Interviewer: The target is a CENP-V/GFA domain-containing protein: MVPEGETVEGGCLCGAIRYKLTGPTLYCTQCCCIDCQKATGTGHTTIIGIHRDQLDVAGSPKIYTTHGDTGGRVNRHFCGECGGRLYTSGDLPGPIVMVQAGSLDDPNVVTPSTVIYTKDATQWDRFDPALPAFPAMGKRSPEAQAALDEIKRRPVTTAVM

The starting design is an 86-residue minibinder: SRLYREIARLVRRRMKLITGKTYLVEVIPINGRLVAVVRDSNKELKYVIILDRVERVKGKLKLIVHEAFKVEDEDTDPFLYSSFNQ

The two are predicted to dock like this:
């Protein structure tokens, strides 16, 4: 993961688009959804969440826009010269952009901590079995729901910090 | 509890980075786990972060998250989970 105040660089294959990414990185996840497969031509993509002000882009990426499961815009930025995929922005992430980890000059500065949309994963695409995997966004577990119900029963002003 | 206050401070800082907003954070034990309860300035419950365990690494707390979610959603939140389990 990229610590606060540290800067790393990346870009497309041909060099027409370059960027600087300044930490902190908020998450790194592998996404197996059909859209990610089609957008990259691979079994999954690997994305890094950062605040949009932490990404400084030189050059003019092209943008392809779709609408996600909830109807919000998904803007995929890529190099019009070589096709290199760079980052995704959109309505749901709000201030967060999702950088393609494969576009980093050194992708080893990040490590995925989750895999999502595994319901779409191909039979030939394999992941570290120790990584938490989510079939899609997944419903809360019964334990999480029970914890929420208990929190809602407690008086707000008597909670001890 | 000094530990609970330290956990709450870490969670508040992380939520500020993720959302741009400052929250009220309380840590309480529920069913054998520590749970960070995240409320907005109106004290409305917004997020819940359920901890698996807490470790010290070189004197700094590291939070290992069991599950995390935004209260208004019915779903677990893998991005929020990943934010703490780096």

Where do they meet?

Designer: The binder's strands lie against the target helix around Ala144 and Ile151. A binder loop follows target Met137 to Arg140, and its second helix meets target Tyr27, Ile116 and Phe134. These structures, and every gain, loss or neutral effect, are computed estimates, not measurements. Each variant is compared with the template, the best design so far.

Interviewer: Binder Lys70 grazes target Arg140, and Tyr81 rests on target Thr114 and Pro132. Does K70W with Y81P raise, lower or preserve binding?

Designer: It lowers predicted binding sharply. No reliable pose emerges, so contacts can't explain it, though proline may disrupt the second helix.

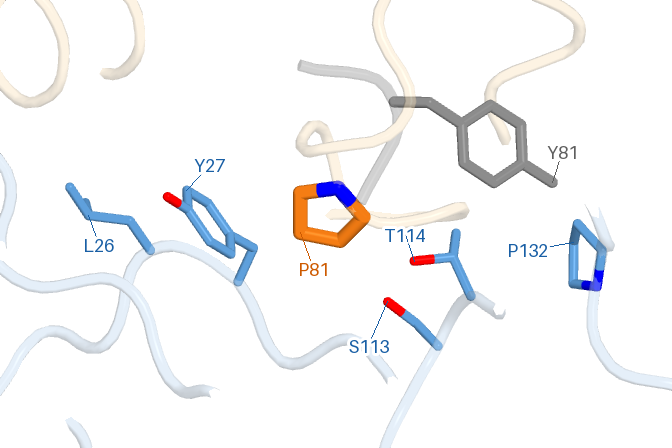
Y81P overlaid on the template's pose near target Thr114 and Pro132, with the old side chain gray, the new orange and target residues blue. In every panel, a dashed line is a polar contact in that particular model; the description keeps to bonds found in a majority of the models.

Interviewer: In that helix, Ser82 hydrogen-bonds to target Ser113, and Ser83 to target Leu26's backbone. Does S82N with S83Y improve or worsen binding?

Designer: It worsens predicted binding. Asn82 keeps its bond and adds one to target Cys28, while Tyr83 trades its bond for packing. Binder Phe79 loses target Met98, so the larger residues may shift the helix.

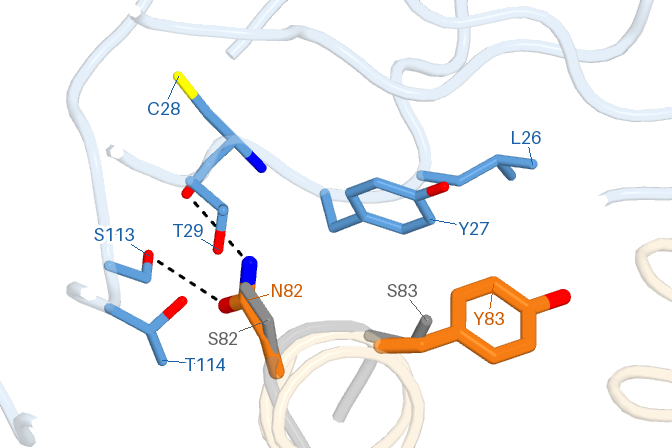
S82N and S83Y near target Leu26, Cys28 and Ser113.

Interviewer: First-strand Ile30 touches target Ala147, Glu150 and Ile151, and loop residue Glu74 pairs backbones with target Arg140. Should I expect I30V with E74T to boost binding?

Designer: No, expect little change, and the template stays. Val30 no longer reaches Ile151, apparently a tolerable loss. Thr74 keeps the backbone bond, which needs no particular side chain.

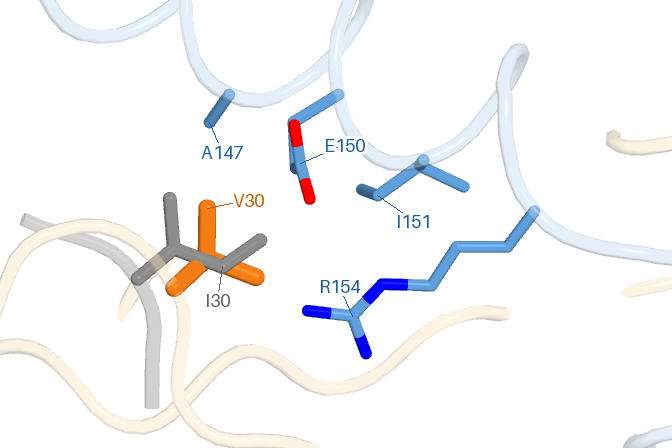
I30V beside target Ala147, Glu150 and Ile151.

Interviewer: First-helix Ile18 skims target Leu26, Pro95 and Ile96, and loop residue Asp75 lies on target Met137 and Gly138. Would I18L with D75Y make a stronger or weaker candidate?

Designer: Stronger, by prediction, and it becomes the template. Leu18 settles against target Leu26 and Tyr27, and Tyr75 adds target Lys139. Either gain in packing could be responsible.

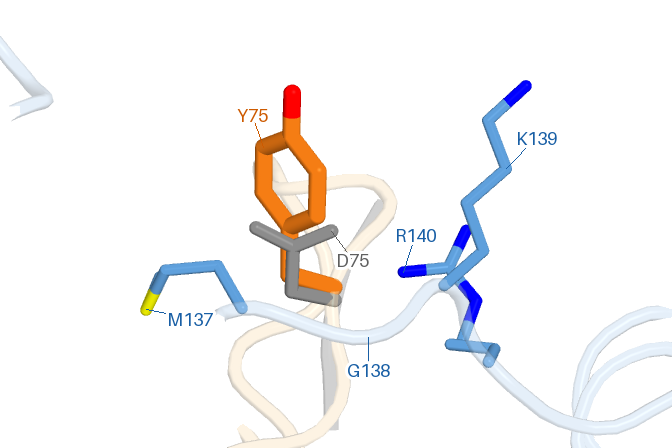
D75Y alongside target Met137, Gly138 and Lys139.

Interviewer: Binder Ser41 has no lasting target contact. Fourth-strand Glu67 hydrogen-bonds to target Ser141 and touches target Ala144. Should S41G with E67K go into affinity maturation?

Designer: No, the pair is predicted to undermine binding. Gly41 stays out of contact, and Lys67 only brushes Ser141. Lysine cannot accept hydrogen bonds as glutamate does, a likely cause, though glycine could also loosen its loop.

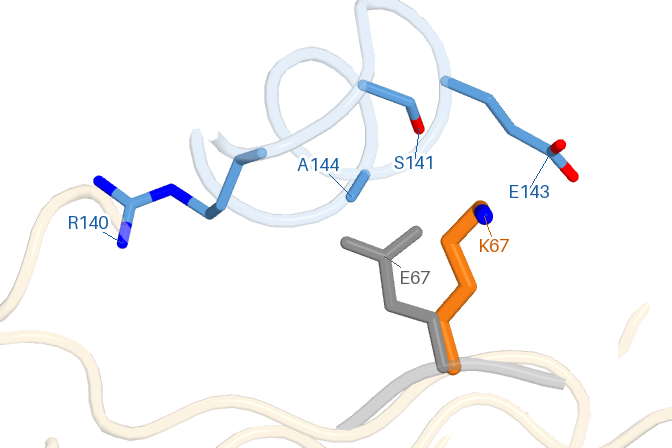
E67K near target Ser141 and Ala144.

Interviewer: First-helix Arg14 grazes target Thr25 and Leu26, Ser82 now touches target Thr114, and Ile30 and Glu67 sit as before. What do R14W, I30L, E67L and S82H together do to binding?

Designer: They lower it greatly in the model. Trp14 meets Leu26, but Leu30 loses target Ile151, Leu67 cannot bond to target Ser141, and His82 makes little contact. Binder Arg33's salt bridge to target Glu143 also goes. The polar losses plausibly contribute.

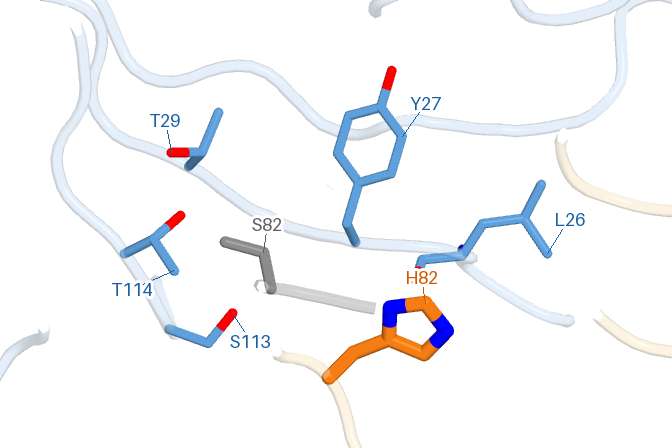
S82H near target Leu26, Tyr27 and Thr114.

Interviewer: Fourth-strand Phe69 covers target Arg140, Ala144 and Leu148, and Tyr81 now also reaches target Phe134. Can you tell me whether F69V with Y81L improves binding?

Designer: It worsens modelled binding. Val69 retains only Arg140, and Leu81 only Phe134. Smaller side chains probably cannot span the surfaces the rings cover.

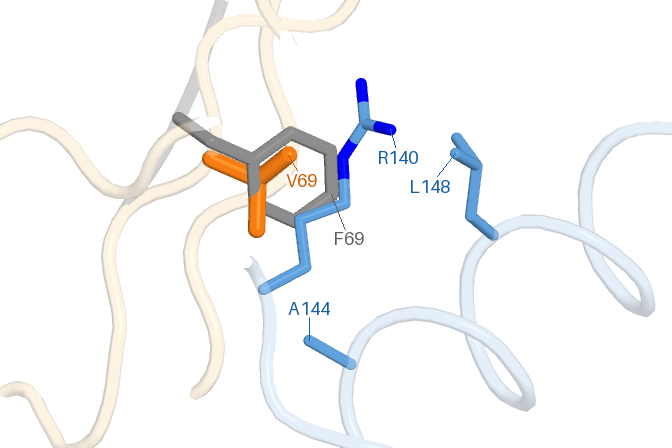
F69V beside target Arg140, Ala144 and Leu148.

Interviewer: In the binder loop, Asp73's backbone bonds to target Arg140, and Ser83 still bonds to target Leu26. Should I expect a boost from D73N with S83A?

Designer: Yes, a boost is predicted, and both join the template. Asn73 keeps the backbone bond. Ala83 gives up its bond, which therefore seems dispensable, and binder Glu74 gains contact with target Lys139. Alanine may steady the helix, but neither mutation is isolated.

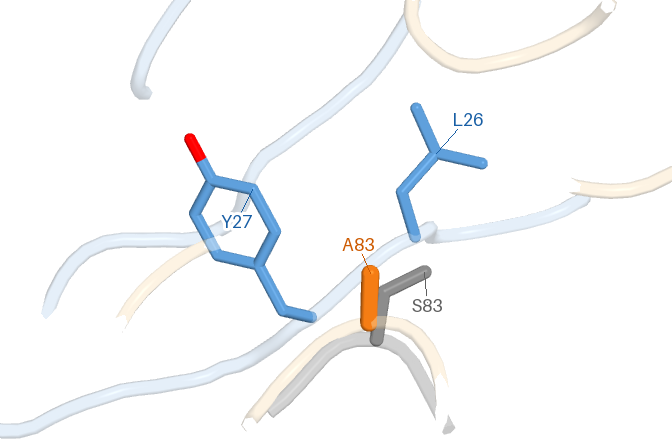
S83A near target Leu26 and Tyr27.

Interviewer: Second-strand Val37 touches target Ile151, and Tyr81 spans target Thr114, Pro132 and Phe134. Is the V37F, Y81V variant a stronger or weaker candidate?

Designer: Much weaker, the prediction suggests. Phe37 adds target Ala147, but binder Ile30, Leu45 and Val48 all lose Ile151, as though the ring wedges them away. Val81 keeps only Phe134, which may add to the cost.

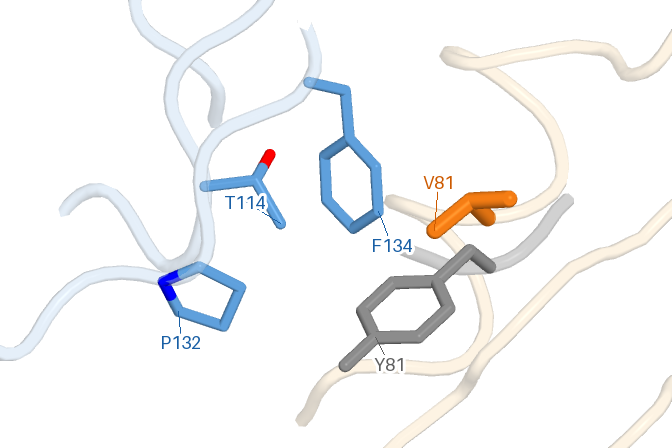
Y81V beside target Thr114, Pro132 and Phe134.

Interviewer: First-strand Pro29 bonds through its backbone to target Arg154, loop residue Asp77 has no stable contact, and Arg14 and Val37 sit as before. Do R14V, P29Y, V37M and D77W belong in affinity maturation?

Designer: No, together they severely undermine predicted binding. Trp77 reaches target Leu92 and Met137, but Val14 and Tyr29 hold no contact. Met37 keeps target Ile151 while binder Leu45 loses it. Disturbed strand contacts may outweigh the new packing.

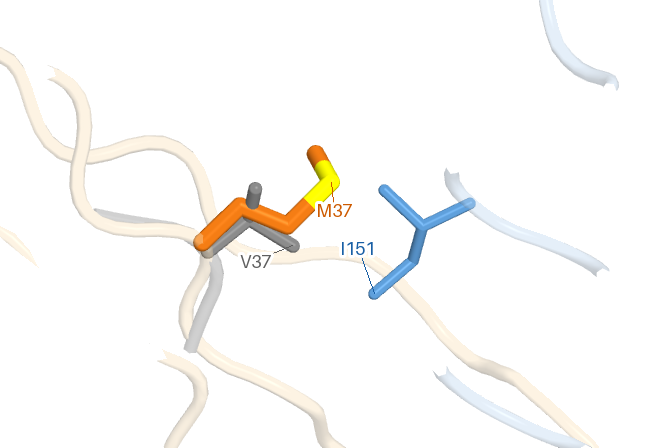
V37M next to target Ile151.

Interviewer: Binder Leu18 rests on target Leu26, and Asn73 has its backbone bond to target Arg140. Does L18M with N73E raise, lower or preserve binding?

Designer: It lowers computed binding. Both contacts survive, although binder Glu74 loses target Lys139, so the contacts explain little. Negative charge at binder position 73 may be unfavorable, which would fit the earlier gain involving D73N.

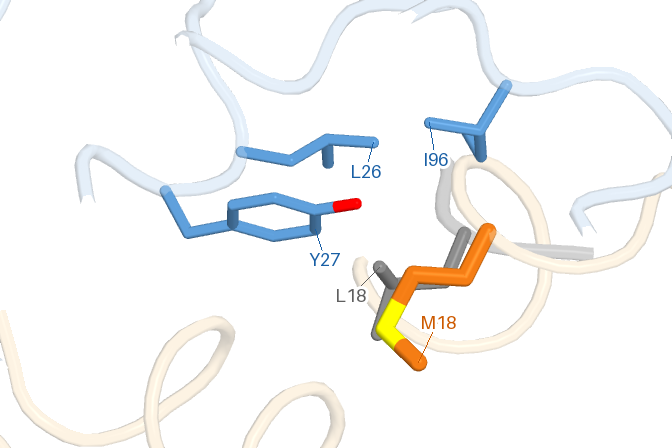
L18M near target Leu26, Tyr27 and Ile96.

Interviewer: Binder Tyr4 and Ser41 lack stable contacts. On the strands, Arg33 lies against target Glu143 in a salt bridge, and Ile50 touches target Ala144. Do Y4R, R33K, S41L and I50M improve or worsen binding?

Designer: They improve predicted binding, and all enter the template. Lys33 keeps the salt bridge, while Met50 spreads across target Glu143, Ala144 and Ala147. Its flexible reach may explain the gain, though Arg4 and Leu41, still out of contact, could act indirectly.

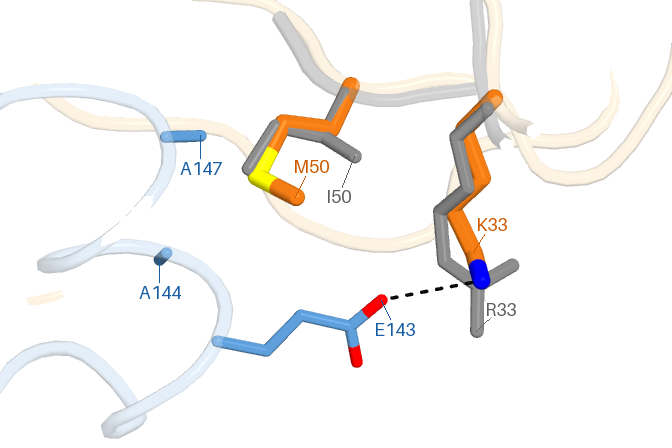
I50M and R33K beside target Glu143, Ala144 and Ala147.

Interviewer: Second-strand Val35 grazes target Ile151. Ser82 now touches target Tyr27 and bonds to target Thr114. Should I expect V35I with S82A to boost binding?

Designer: No, expect essentially no change, so neither is kept. Ile35 remains marginal, and Ala82 still touches Tyr27. The serine's hydrogen bond appears to matter little.

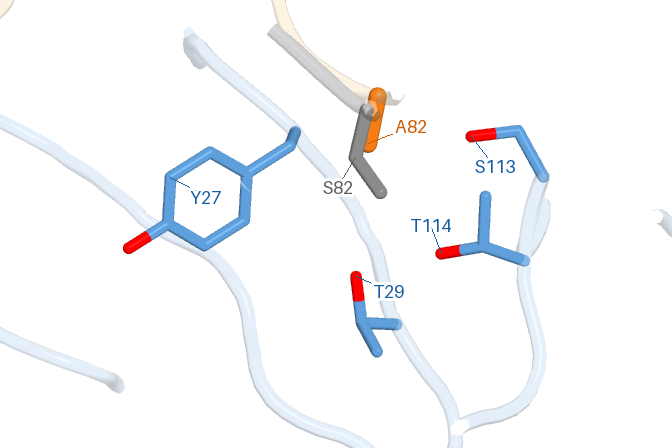
S82A near target Tyr27 and Thr114.

Interviewer: Binder Ile30 and Phe69 still lie along the target helix, reaching its Ile151 and Leu148 respectively. Would I30V with F69Y be stronger or weaker?

Designer: Weaker, according to the model. Val30 again loses Ile151, while Tyr69 keeps its packing and bonds to target Ala144's backbone. Since I30V looks tolerable in the earlier pairing, suspicion falls on the tyrosine, whose hydroxyl may cost more to bury than the bond repays.

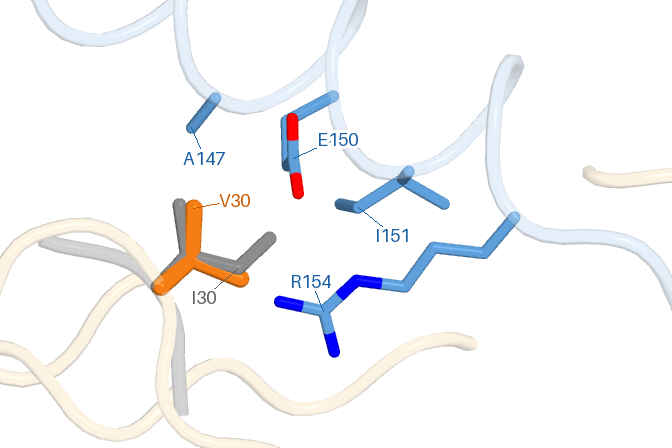
I30V with target Ala147, Ile151 and Arg154.

Interviewer: In the loops, Lys43 touches target Val156 and Asn73 bonds to target Arg140. In the second helix, Pro78 meets target Ile116 and Phe134, and Phe79 meets target Tyr27, Met98 and Ile116. Should K43Y, N73Y, P78Y and F79N go into affinity maturation?

Designer: No, predicted binding falls steeply. Tyr43 and Tyr78 gain contacts and Tyr73 keeps the backbone bond, but Asn79 retains only Tyr27. Replacing a ring with a small polar group on that hydrophobic patch is a likely cause, though the other mutations may contribute.

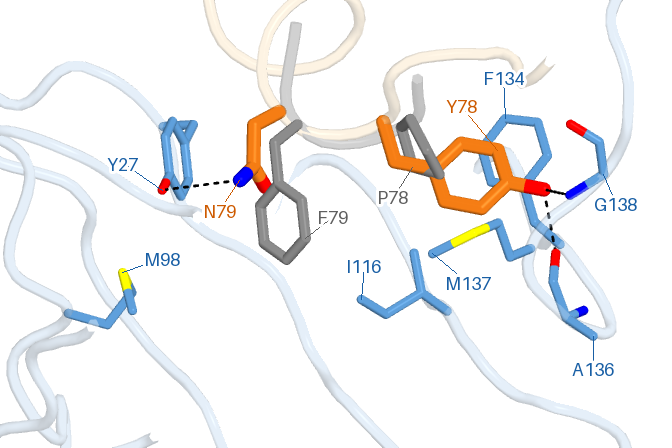
P78Y and F79N among target Tyr27, Met98, Ile116 and Phe134.

Interviewer: Which design comes out best overall?

Designer: The one carrying Y4R, I18L, R33K, S41L, I50M, D73N, D75Y and S83A. It is predicted to be far better than the start, with a confidently modelled interface. Its sequence is: SRLRREIARLVRRRMKLLTGKTYLVEVIPINGKLVAVVRDLNKELKYVIMLDRVERVKGKLKLIVHEAFKVENEYTDPFLYSAFNQ

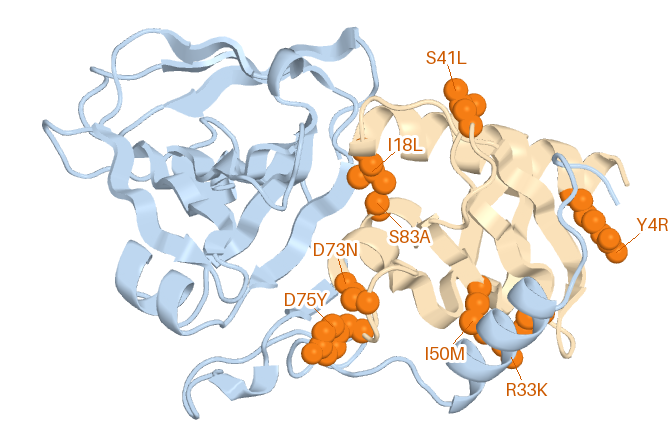
The final complex, with the target pale blue, the binder pale orange and side chains that differ from the start as orange spheres.

Interviewer: What does this target want from a binder?

Designer: The mutations come in groups, so individual preferences are inferences. Along the target helix, the predictions favor fitted hydrophobic packing: binder Ile30, Val37, Leu45 and Val48 around target Ile151, with Met50 and Phe69 over target Ala144. Beside that, they favor a hydrogen-bond acceptor at binder position 67 for target Ser141, and a positive residue at 33 for target Glu143.

The binder loop holds target Gly138 and Arg140 through backbone bonds, with Tyr75 packing alongside. On the binder's helices, the predictions favor leucine at 18, aromatic rings at 79 and 81, and small residues at 82 and 83. They disfavor extra bulk at 37, replacing Glu67 with lysine or leucine, proline at 81, and shrinking the rings at 69, 79 or 81, even when new contacts appear elsewhere.